# A minibinder against an Elusimicrobiota zinc-finger protein

The starting design was a 70-residue helical minibinder set against a transcription factor zinc-finger domain-containing protein from unclassified Elusimicrobiota. All structures and binding outcomes described here were computed, not measured.

Target sequence: MAHCPKCRVIELEEFDSEKGIKLDQCPECGGRWFDMGELEKSSAHPEKVAQAKIDGPLRPRETDRNCPRCDRAMLNAGFISEFLRADLCQDGHGLWLDKHELHLVDKLLAE

Starting binder sequence: QPFSEEAYIKYFLKLVRAKSDDEIEKIIKDMVKNHIEVAKYFLEKKGDIEAYKSEKALFIINRMKELVSQ

Folding the sequences together gives this model.
Amino acid sequence: MAHCPKCRVIELEEFDSEKGIKLDQCPECGGRWFDMGELEKSSAHPEKVAQAKIDGPLRPRETDRNCPRCDRAMLNAGFISEFLRADLCQDGHGLWLDKHELHLVDKLLAE
Amino acid sequence: QPFSEEAYIKYFLKLVRAKSDDEIEKIIKDMVKNHIEVAKYFLEKKGDIEAYKSEKALFIINRMKELVSQ
């Protein structure tokens, strides 16, 4: 079972996005988990997502939030901008965005 | 003002685009005066000073902490 990295005991719920991709979202906090490649597939600008990983975690440090796939502690890092914070799985399973970070990313990527 | 996501996004973009400490200072003062819950959220989410290397980021975080605590 995949659990919300923020709410811990709350299970993520799968839903069908507008682009037909199945994504995982926390029903309590509204944050979203993206398996590897899913953010790119959800974006109108996949190159911007790919470049953001290169510009990303300048000073990554382990957090108390665990990857919903492997349960290993994640790294909080800059994504797209040093101030846009995401939680990244150390083993590359995907990334987590809190609700308000998700909405900021959504607006930036829809350009 | 309670937390406003619209304000959060607006101030985020203004801070990222700012080109001088004077611009940054004005943005943070307006943010703290008119949207203090947004400033508090920004610091809760992004205020770990050790996550940053750029002088711009360090100035933003340190100055925002100072003004929020007044």
């Amino acid at each position: 079972m995949a659990h919300c990295p923020k709410c811990r005991v709350i299970e993520l719920e799968e839903f069908d996005s507008e682009k037909g991709i199945k994504l995982d979202q926390c029903p309590e906090c509204g944050g979203r988990w993206f398996d590897m490649g899913e953010l790119e597939k959800s974006s109108a600008h996949p190159e911007k997502v790919a470049q953001a990983k290169i510009d990303g975690p300048l000073r990554p440090r382990e957090t108390d939030r665990n990857c919903p796939r492997c349960d290993r502690a994640m790294l909080n890092a800059g994504f797209i901008s040093e101030f846009l914070r995401a939680d990244l799985c150390q083993d590359g399973h995907g990334l987590w965005l809190d609700k308000h970070e998700l909405h900021l990313v959504d607006k930036l990527l829809a350009e | 003002q309670p937390f406003s996501e619209e304000a959060y996004i607006k101030y985020f973009l203004k801070l990222v685009r700012a080109k001088s400490d004077d611009e940054i200072e004005k943005i943070i003062k307006d943010m703290v005066k008119n949207h203090i819950e947004v400033a508090k959220y920004f610091l809760e989410k992004k205020g770990d000073i050790e996550a940053y290397k750029s002088e711009k980021a360090l100035f933003i975080i340190n100055r925002m902490k100072e003004l929020v605590s007044q």

Binder helix 1 lay along the target helix bearing His100, Leu104 and Leu108. Side chains from binder helices 1, 3 and 4 gathered around Phe83 in a target loop, while the binder loop between helices 3 and 4 faced target Arg59, Arg61 and Glu82. Each candidate carried swaps in the binder and was compared with the best design so far, from which it was made.

## The arginine-facing loop and the Phe83 patch

The first candidate changed Glu50 to Lys and Ser54 to Ala. Set against the starting design, its predicted binding was far inferior. Loop position 50 kept its backbone hydrogen bond to target Arg59 but lost its salt bridge to target Arg61, and Ala54 gave up a hydrogen bond to target Glu82. A positive charge beside these arginines was probably unfavorable.

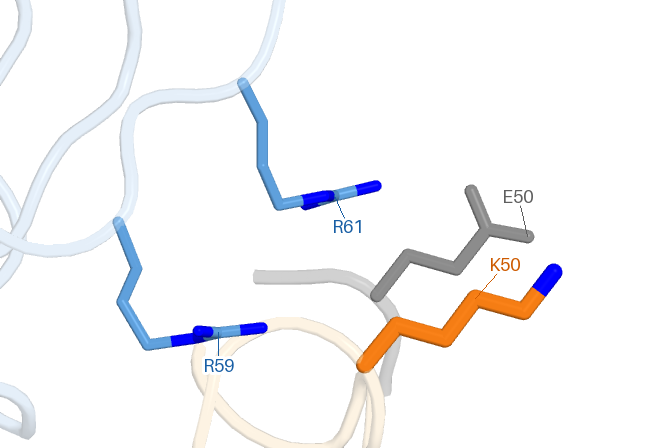
Glu50 to Lys beside target Arg59 and Arg61, with the old side chain gray, the new one orange and target residues blue. The close-ups each come from a single predicted structure, whose polar contacts are dashed; the discussion ignores those that don't recur across predictions.

With Phe12 to His and Lys46 to Asn, affinity was estimated to be higher. On helix 1, His12 retained the packing against target Phe83, Leu84 and Leu104 and added a hydrogen bond to target Ser81. On helix 3, Asn46 still bonded to the backbone of target Phe83, and traded a salt bridge with target Glu101 for a hydrogen bond to target Arg59. Binder Tyr41 now bonded to that glutamate. Both swaps were carried forward, their separate contributions unknown.

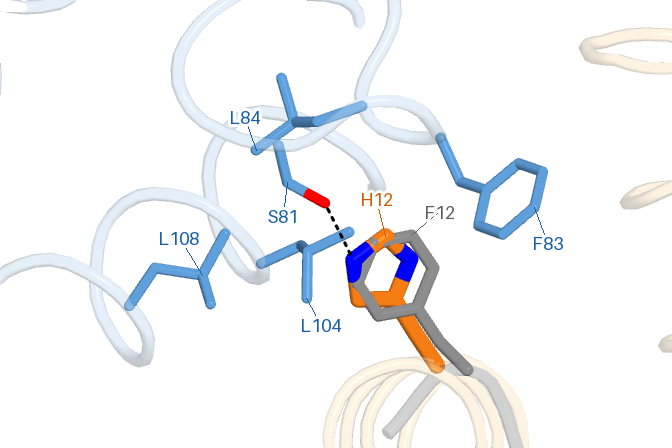
Phe12 to His among target Ser81, Phe83, Leu84 and Leu104.

## Contacts along the target helix

Changing Phe3 to Asn and Glu5 to Thr greatly weakened the predicted interaction. Near the binder's N terminus, Phe3 had rested against target His100, whereas Asn3 found no lasting partner. Thr5 kept a hydrogen bond to target His100 but not to target His103. Reduced packing around the former histidine may have been the cost.

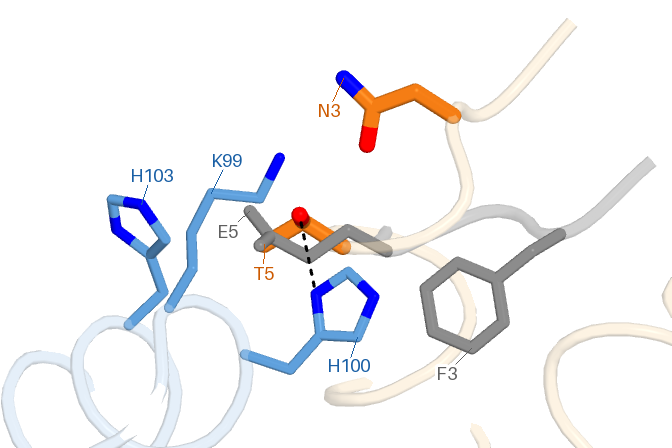
Phe3 to Asn and Glu5 to Thr near target His100 and His103.

For Glu5 to Ile with Phe42 to Tyr, modelled binding became much worse. Glu5 had bonded to target His100 and His103, and Phe42, on helix 3, had touched target Phe83. The candidate could not be placed reliably on the target, so no new contacts were available to explain the result.

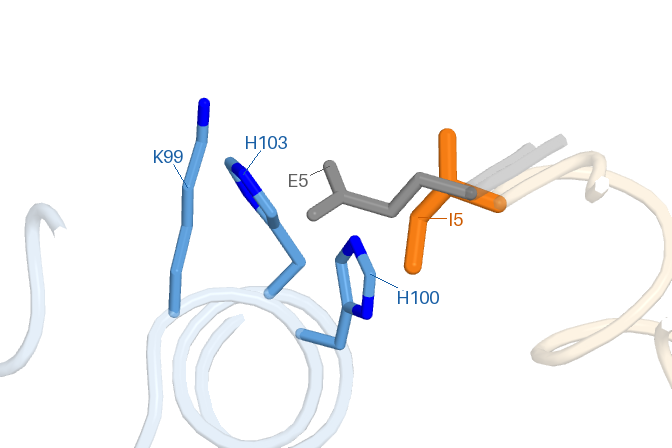
Glu5 to Ile with target Lys99, His100 and His103.

When Tyr41 to Leu and Phe42 to Leu were made together, binding was expected to be far poorer. Leu41 lost the tyrosine's hydrogen bond and packing with target Glu101 and only grazed target His100. Leu42 no longer reached target Phe83. The smaller side chains apparently could not span the gap from helix 3.

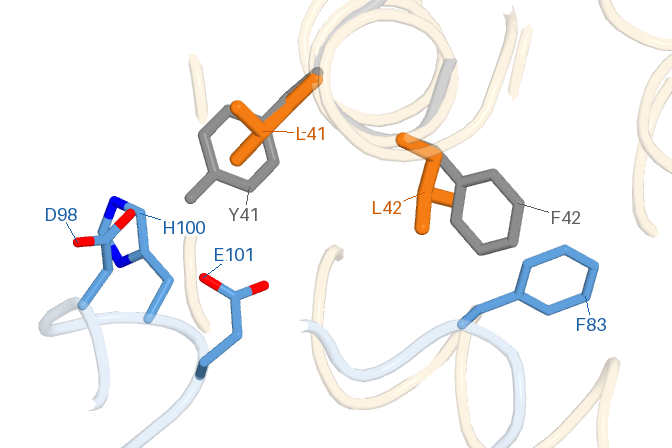
Tyr41 to Leu and Phe42 to Leu near target Phe83, His100 and Glu101.

The candidate with His12 to Phe and Leu13 to Ile showed better predicted binding. The restored Phe12 packed against target Ser81 instead of bonding to it, and kept its hydrophobic neighbors. Ile13 settled against target Leu108, which Leu13 had scarcely reached. Together they plausibly fitted this nonpolar surface more closely, and both were carried forward alongside Asn46.

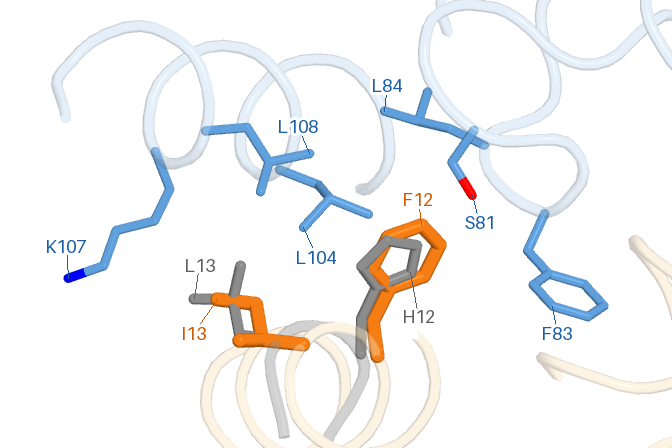
His12 to Phe and Leu13 to Ile facing target Phe83, Leu104 and Leu108.

## The charged rim and the hydrophobic center

Ala51 to Leu with Tyr52 to His gave computed binding indistinguishable from the best design so far, and was not adopted. Position 51 shifted its packing from target Arg59 to target Arg61, and His52 lost the tyrosine's hydrogen bond to target Arg59. A new bond between binder Ser54 and target Glu82 may have compensated.

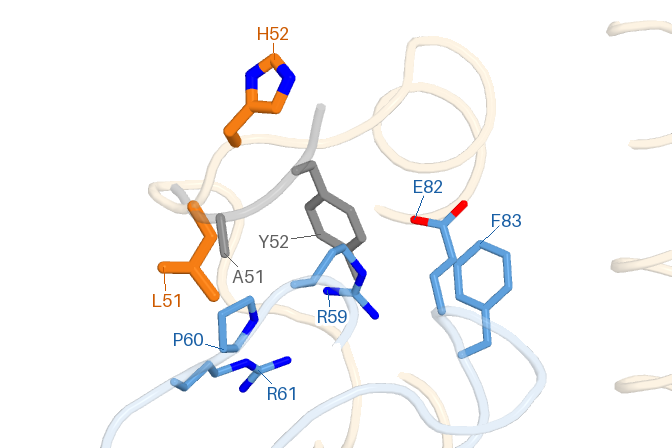
Ala51 to Leu and Tyr52 to His near target Arg59, Arg61 and Glu82.

For Lys45 to Glu with Ser54 to His, estimated affinity was much lower. Lys45, on helix 3, had formed salt bridges with target Asp98 and Glu101. Glu45 lost both, and its negative charge would be expected to repel that acidic pair. His54 gained hydrogen bonds to target Glu82, but binder Phe3 and Glu5 lost contacts with target His100.

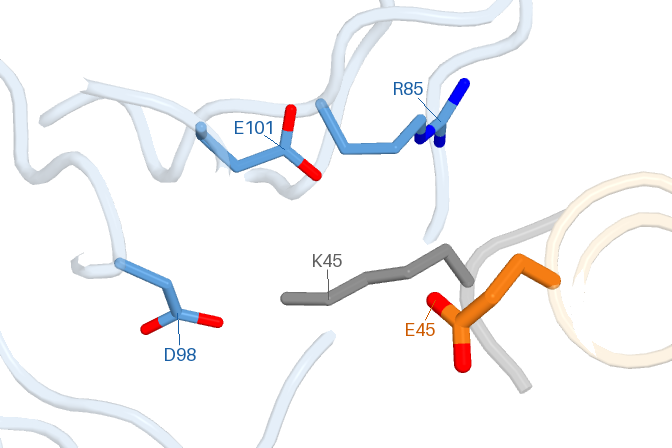
Lys45 to Glu beside target Arg85, Asp98 and Glu101.

Swapping Phe12 to Arg and Tyr52 to Phe sharply weakened the modelled interaction. Arg12 bonded to the backbone of target Phe83 but no longer touched target Ser81 or Leu84. Phe52 packed more widely while losing the hydrogen bond to target Arg59. Placing a charge in the hydrophobic center was a likely penalty.

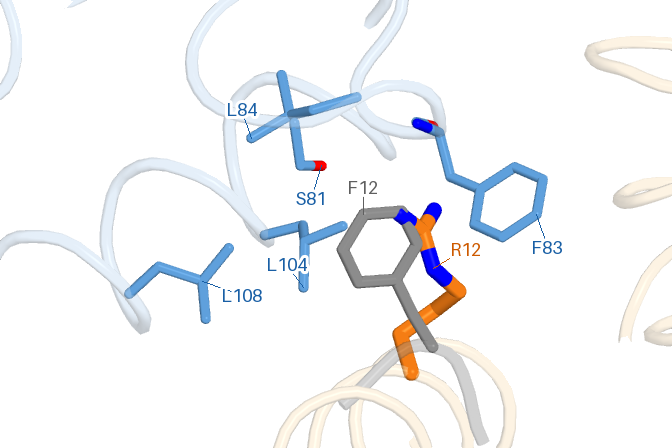
Phe12 to Arg among target Ser81, Phe83, Leu84 and Leu104.

As for Glu5 to Arg with Asn46 to Gln, predicted binding stayed about where it was, and neither swap was kept. Arg5 lay against target His100 and His103 without the glutamate's hydrogen bonds, suggesting that those bonds were dispensable here. Gln46, a longer amide, preserved the bonds to target Arg59 and the target Phe83 backbone.

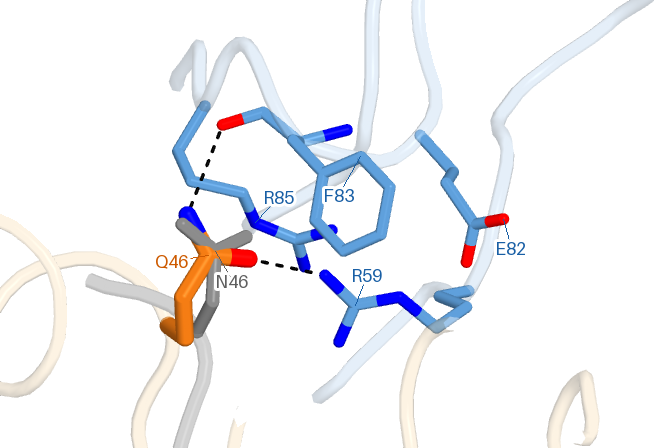
Asn46 to Gln near target Arg59, Phe83 and Arg85.

Once Phe12 to Tyr and Ser54 to Leu were introduced, binding was expected to be much poorer. Tyr12 bonded to target Ser81 and reached target Leu108, while Leu54 leaned on target Glu82. Binder Asp48 lost its salt bridge to target Arg61. These mixed changes did not clearly explain so large a drop.

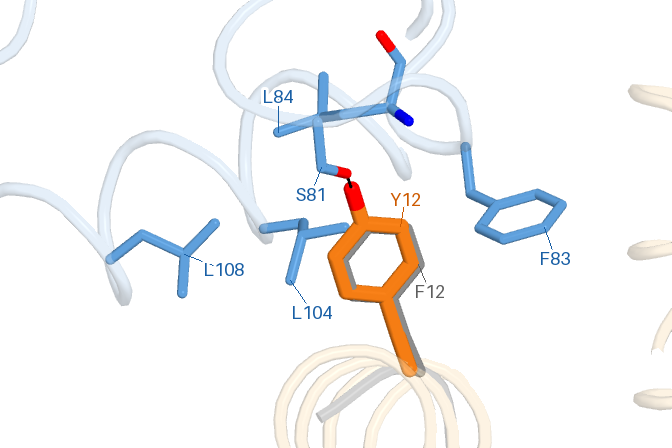
Phe12 to Tyr with target Ser81, Phe83, Leu104 and Leu108.

The candidate carrying Ile13 to Trp and Tyr52 to Trp showed poorer computed binding. Trp13 touched target Leu104 as well as Leu108, but binder Ile9 and Phe12 lost contact with target Lys107 and Ser81, respectively. The bulky ring may have nudged helix 1. Trp52 also lacked the tyrosine's hydrogen bond to target Arg59.

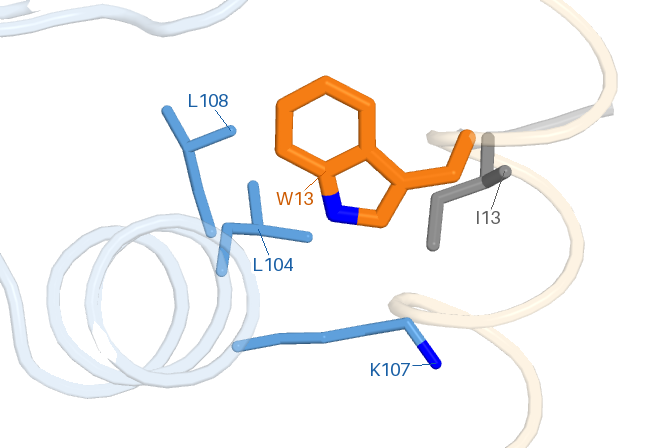
Ile13 to Trp against target Leu104, Lys107 and Leu108.

## Helix 1 and the flanking loops

Glu5 to Tyr with Arg17 to His was predicted to bind far less well than the best design so far. Tyr5 made no hydrogen bonds to the target histidines, and His17, further along helix 1, lost a salt bridge to target Glu111. Binder Phe3 and Tyr8 also came away from target His100, so the losses extended beyond the swapped positions.

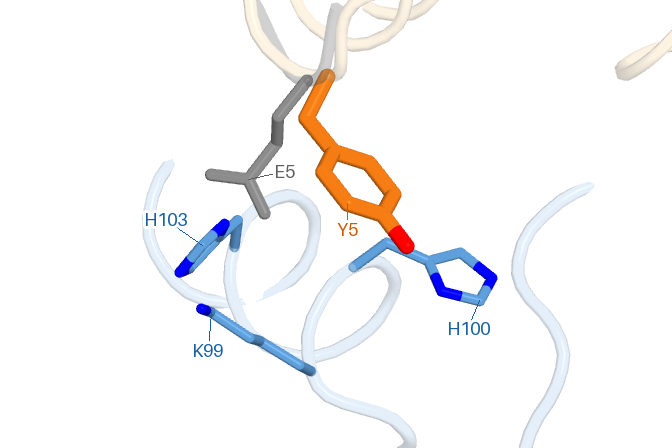
Glu5 to Tyr near target Lys99, His100 and His103.

With Phe3 to Tyr and Ala51 to Phe, affinity was estimated to be much lower. Tyr3 did not stay against target His100, and Phe51 only brushed target Arg59, where alanine had packed. Binder Tyr8 and Tyr41 both lost their hydrogen bonds to target Glu101, suggesting a disturbed fit against the target helix.

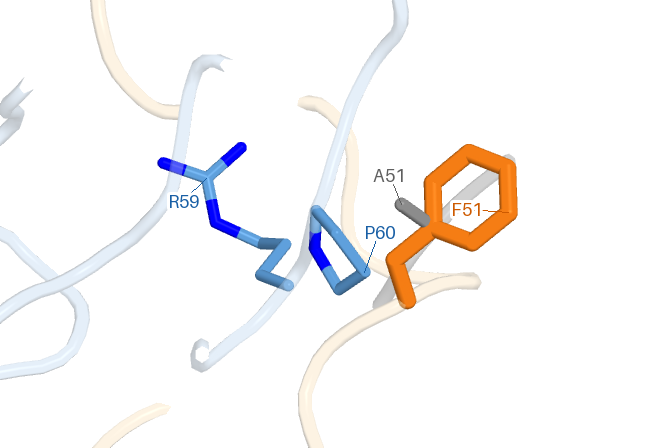
Ala51 to Phe beside target Arg59 and Pro60.

Changing Tyr8 to Phe and Asp48 to Thr left the predicted interaction essentially unaltered, and the pair was not retained. Phe8 lost the hydrogen bond to target Glu101 but still covered target His100 and Leu104, so the ring seemed more important than its hydroxyl. Thr48 gave up the salt bridge to target Arg61, while binder Glu50 formed one with target Arg59.

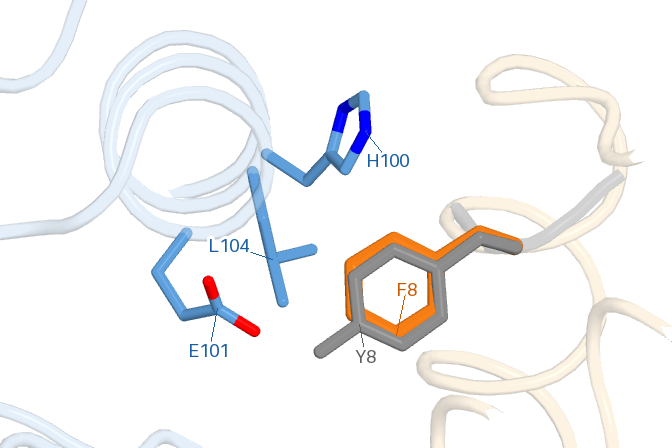
Tyr8 to Phe with target His100, Glu101 and Leu104.

In the case of Phe42 to Thr and Asn46 to Gln, modelled binding held roughly level, leaving the best design so far in place. Gln46 again preserved the asparagine's hydrogen bonds. Thr42 lost touch with target Phe83, but binder Val16 and Lys56 moved against that ring, perhaps making up the difference.

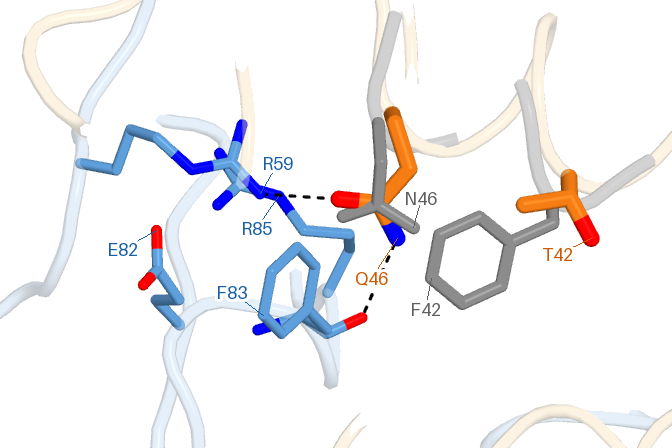
Phe42 to Thr and Asn46 to Gln near target Arg59, Phe83 and Arg85.

When Tyr8 to Leu was combined with Asn34 to Lys, binding was expected to be far poorer. Leu8 still touched target His100 but lost target Leu104 and Glu101. Position 34, on helix 2, had no stable target contact before or after. This pointed to the missing ring at position 8, although an indirect effect of Lys34 remained possible.

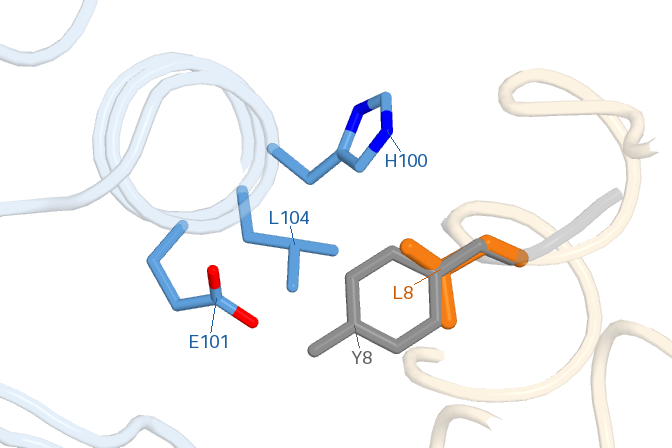
Tyr8 to Leu with target His100, Glu101 and Leu104.

The candidate with Glu5 to Thr and Ala51 to Asp showed about the same predicted binding and was not adopted. Thr5 held target His100 but released target His103, while Asp51 formed salt bridges with target Arg59 and Arg61. Either the effects offset each other or both were small.

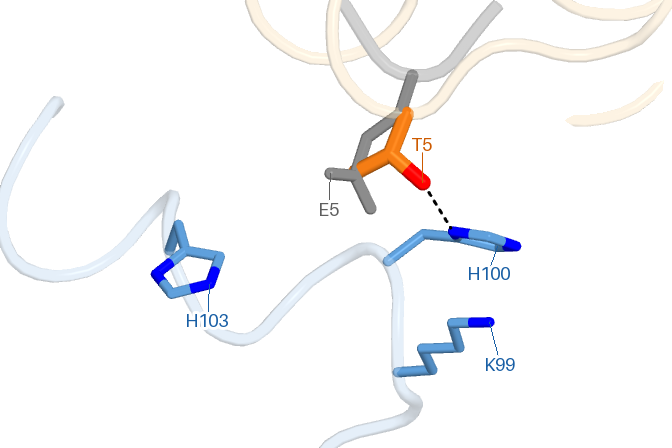
Glu5 to Thr near target Lys99, His100 and His103.

## The interface as a whole

The best design overall differed from the start by Leu13 to Ile and Lys46 to Asn. It was predicted to bind far better than the starting design, with a confidently modelled interface.

Its sequence: QPFSEEAYIKYFIKLVRAKSDDEIEKIIKDMVKNHIEVAKYFLEKNGDIEAYKSEKALFIINRMKELVSQ

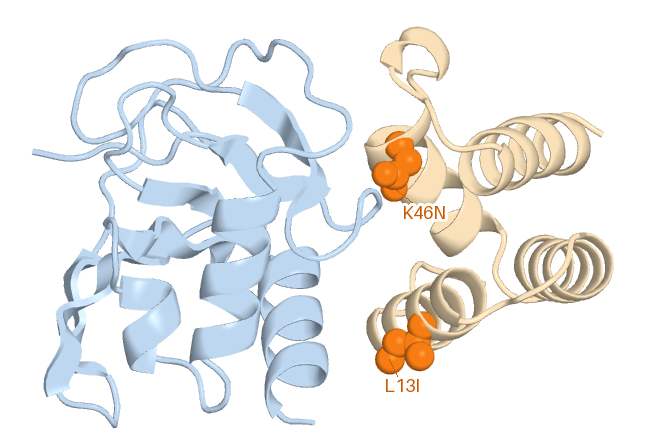
The final complex, with the target pale blue, the binder pale orange and side chains that differ from the start as orange spheres.

Because swaps came in pairs, preferences at single positions remained inferences. The predictions favored a hydrophobic face on helix 1, with Phe12 on target Phe83, Leu84 and Leu104, Ile13 on target Leu108, and an aromatic ring at position 8. They also favored Phe3 and Tyr41 around target His100, a positive Lys45 by target Asp98 and Glu101, and an amide at position 46 linking target Arg59 to the target Phe83 backbone. Arg17 supplied a salt bridge to target Glu111.

Binder positions 5, 42, 48, 51 and 52 tolerated some replacements. The predictions disfavored candidates that reversed the charge at 45 or 50, put Arg or Tyr at 12 or Trp at 13, reduced Tyr8 or Tyr41 to Leu, or replaced Phe3, Arg17 or Ser54.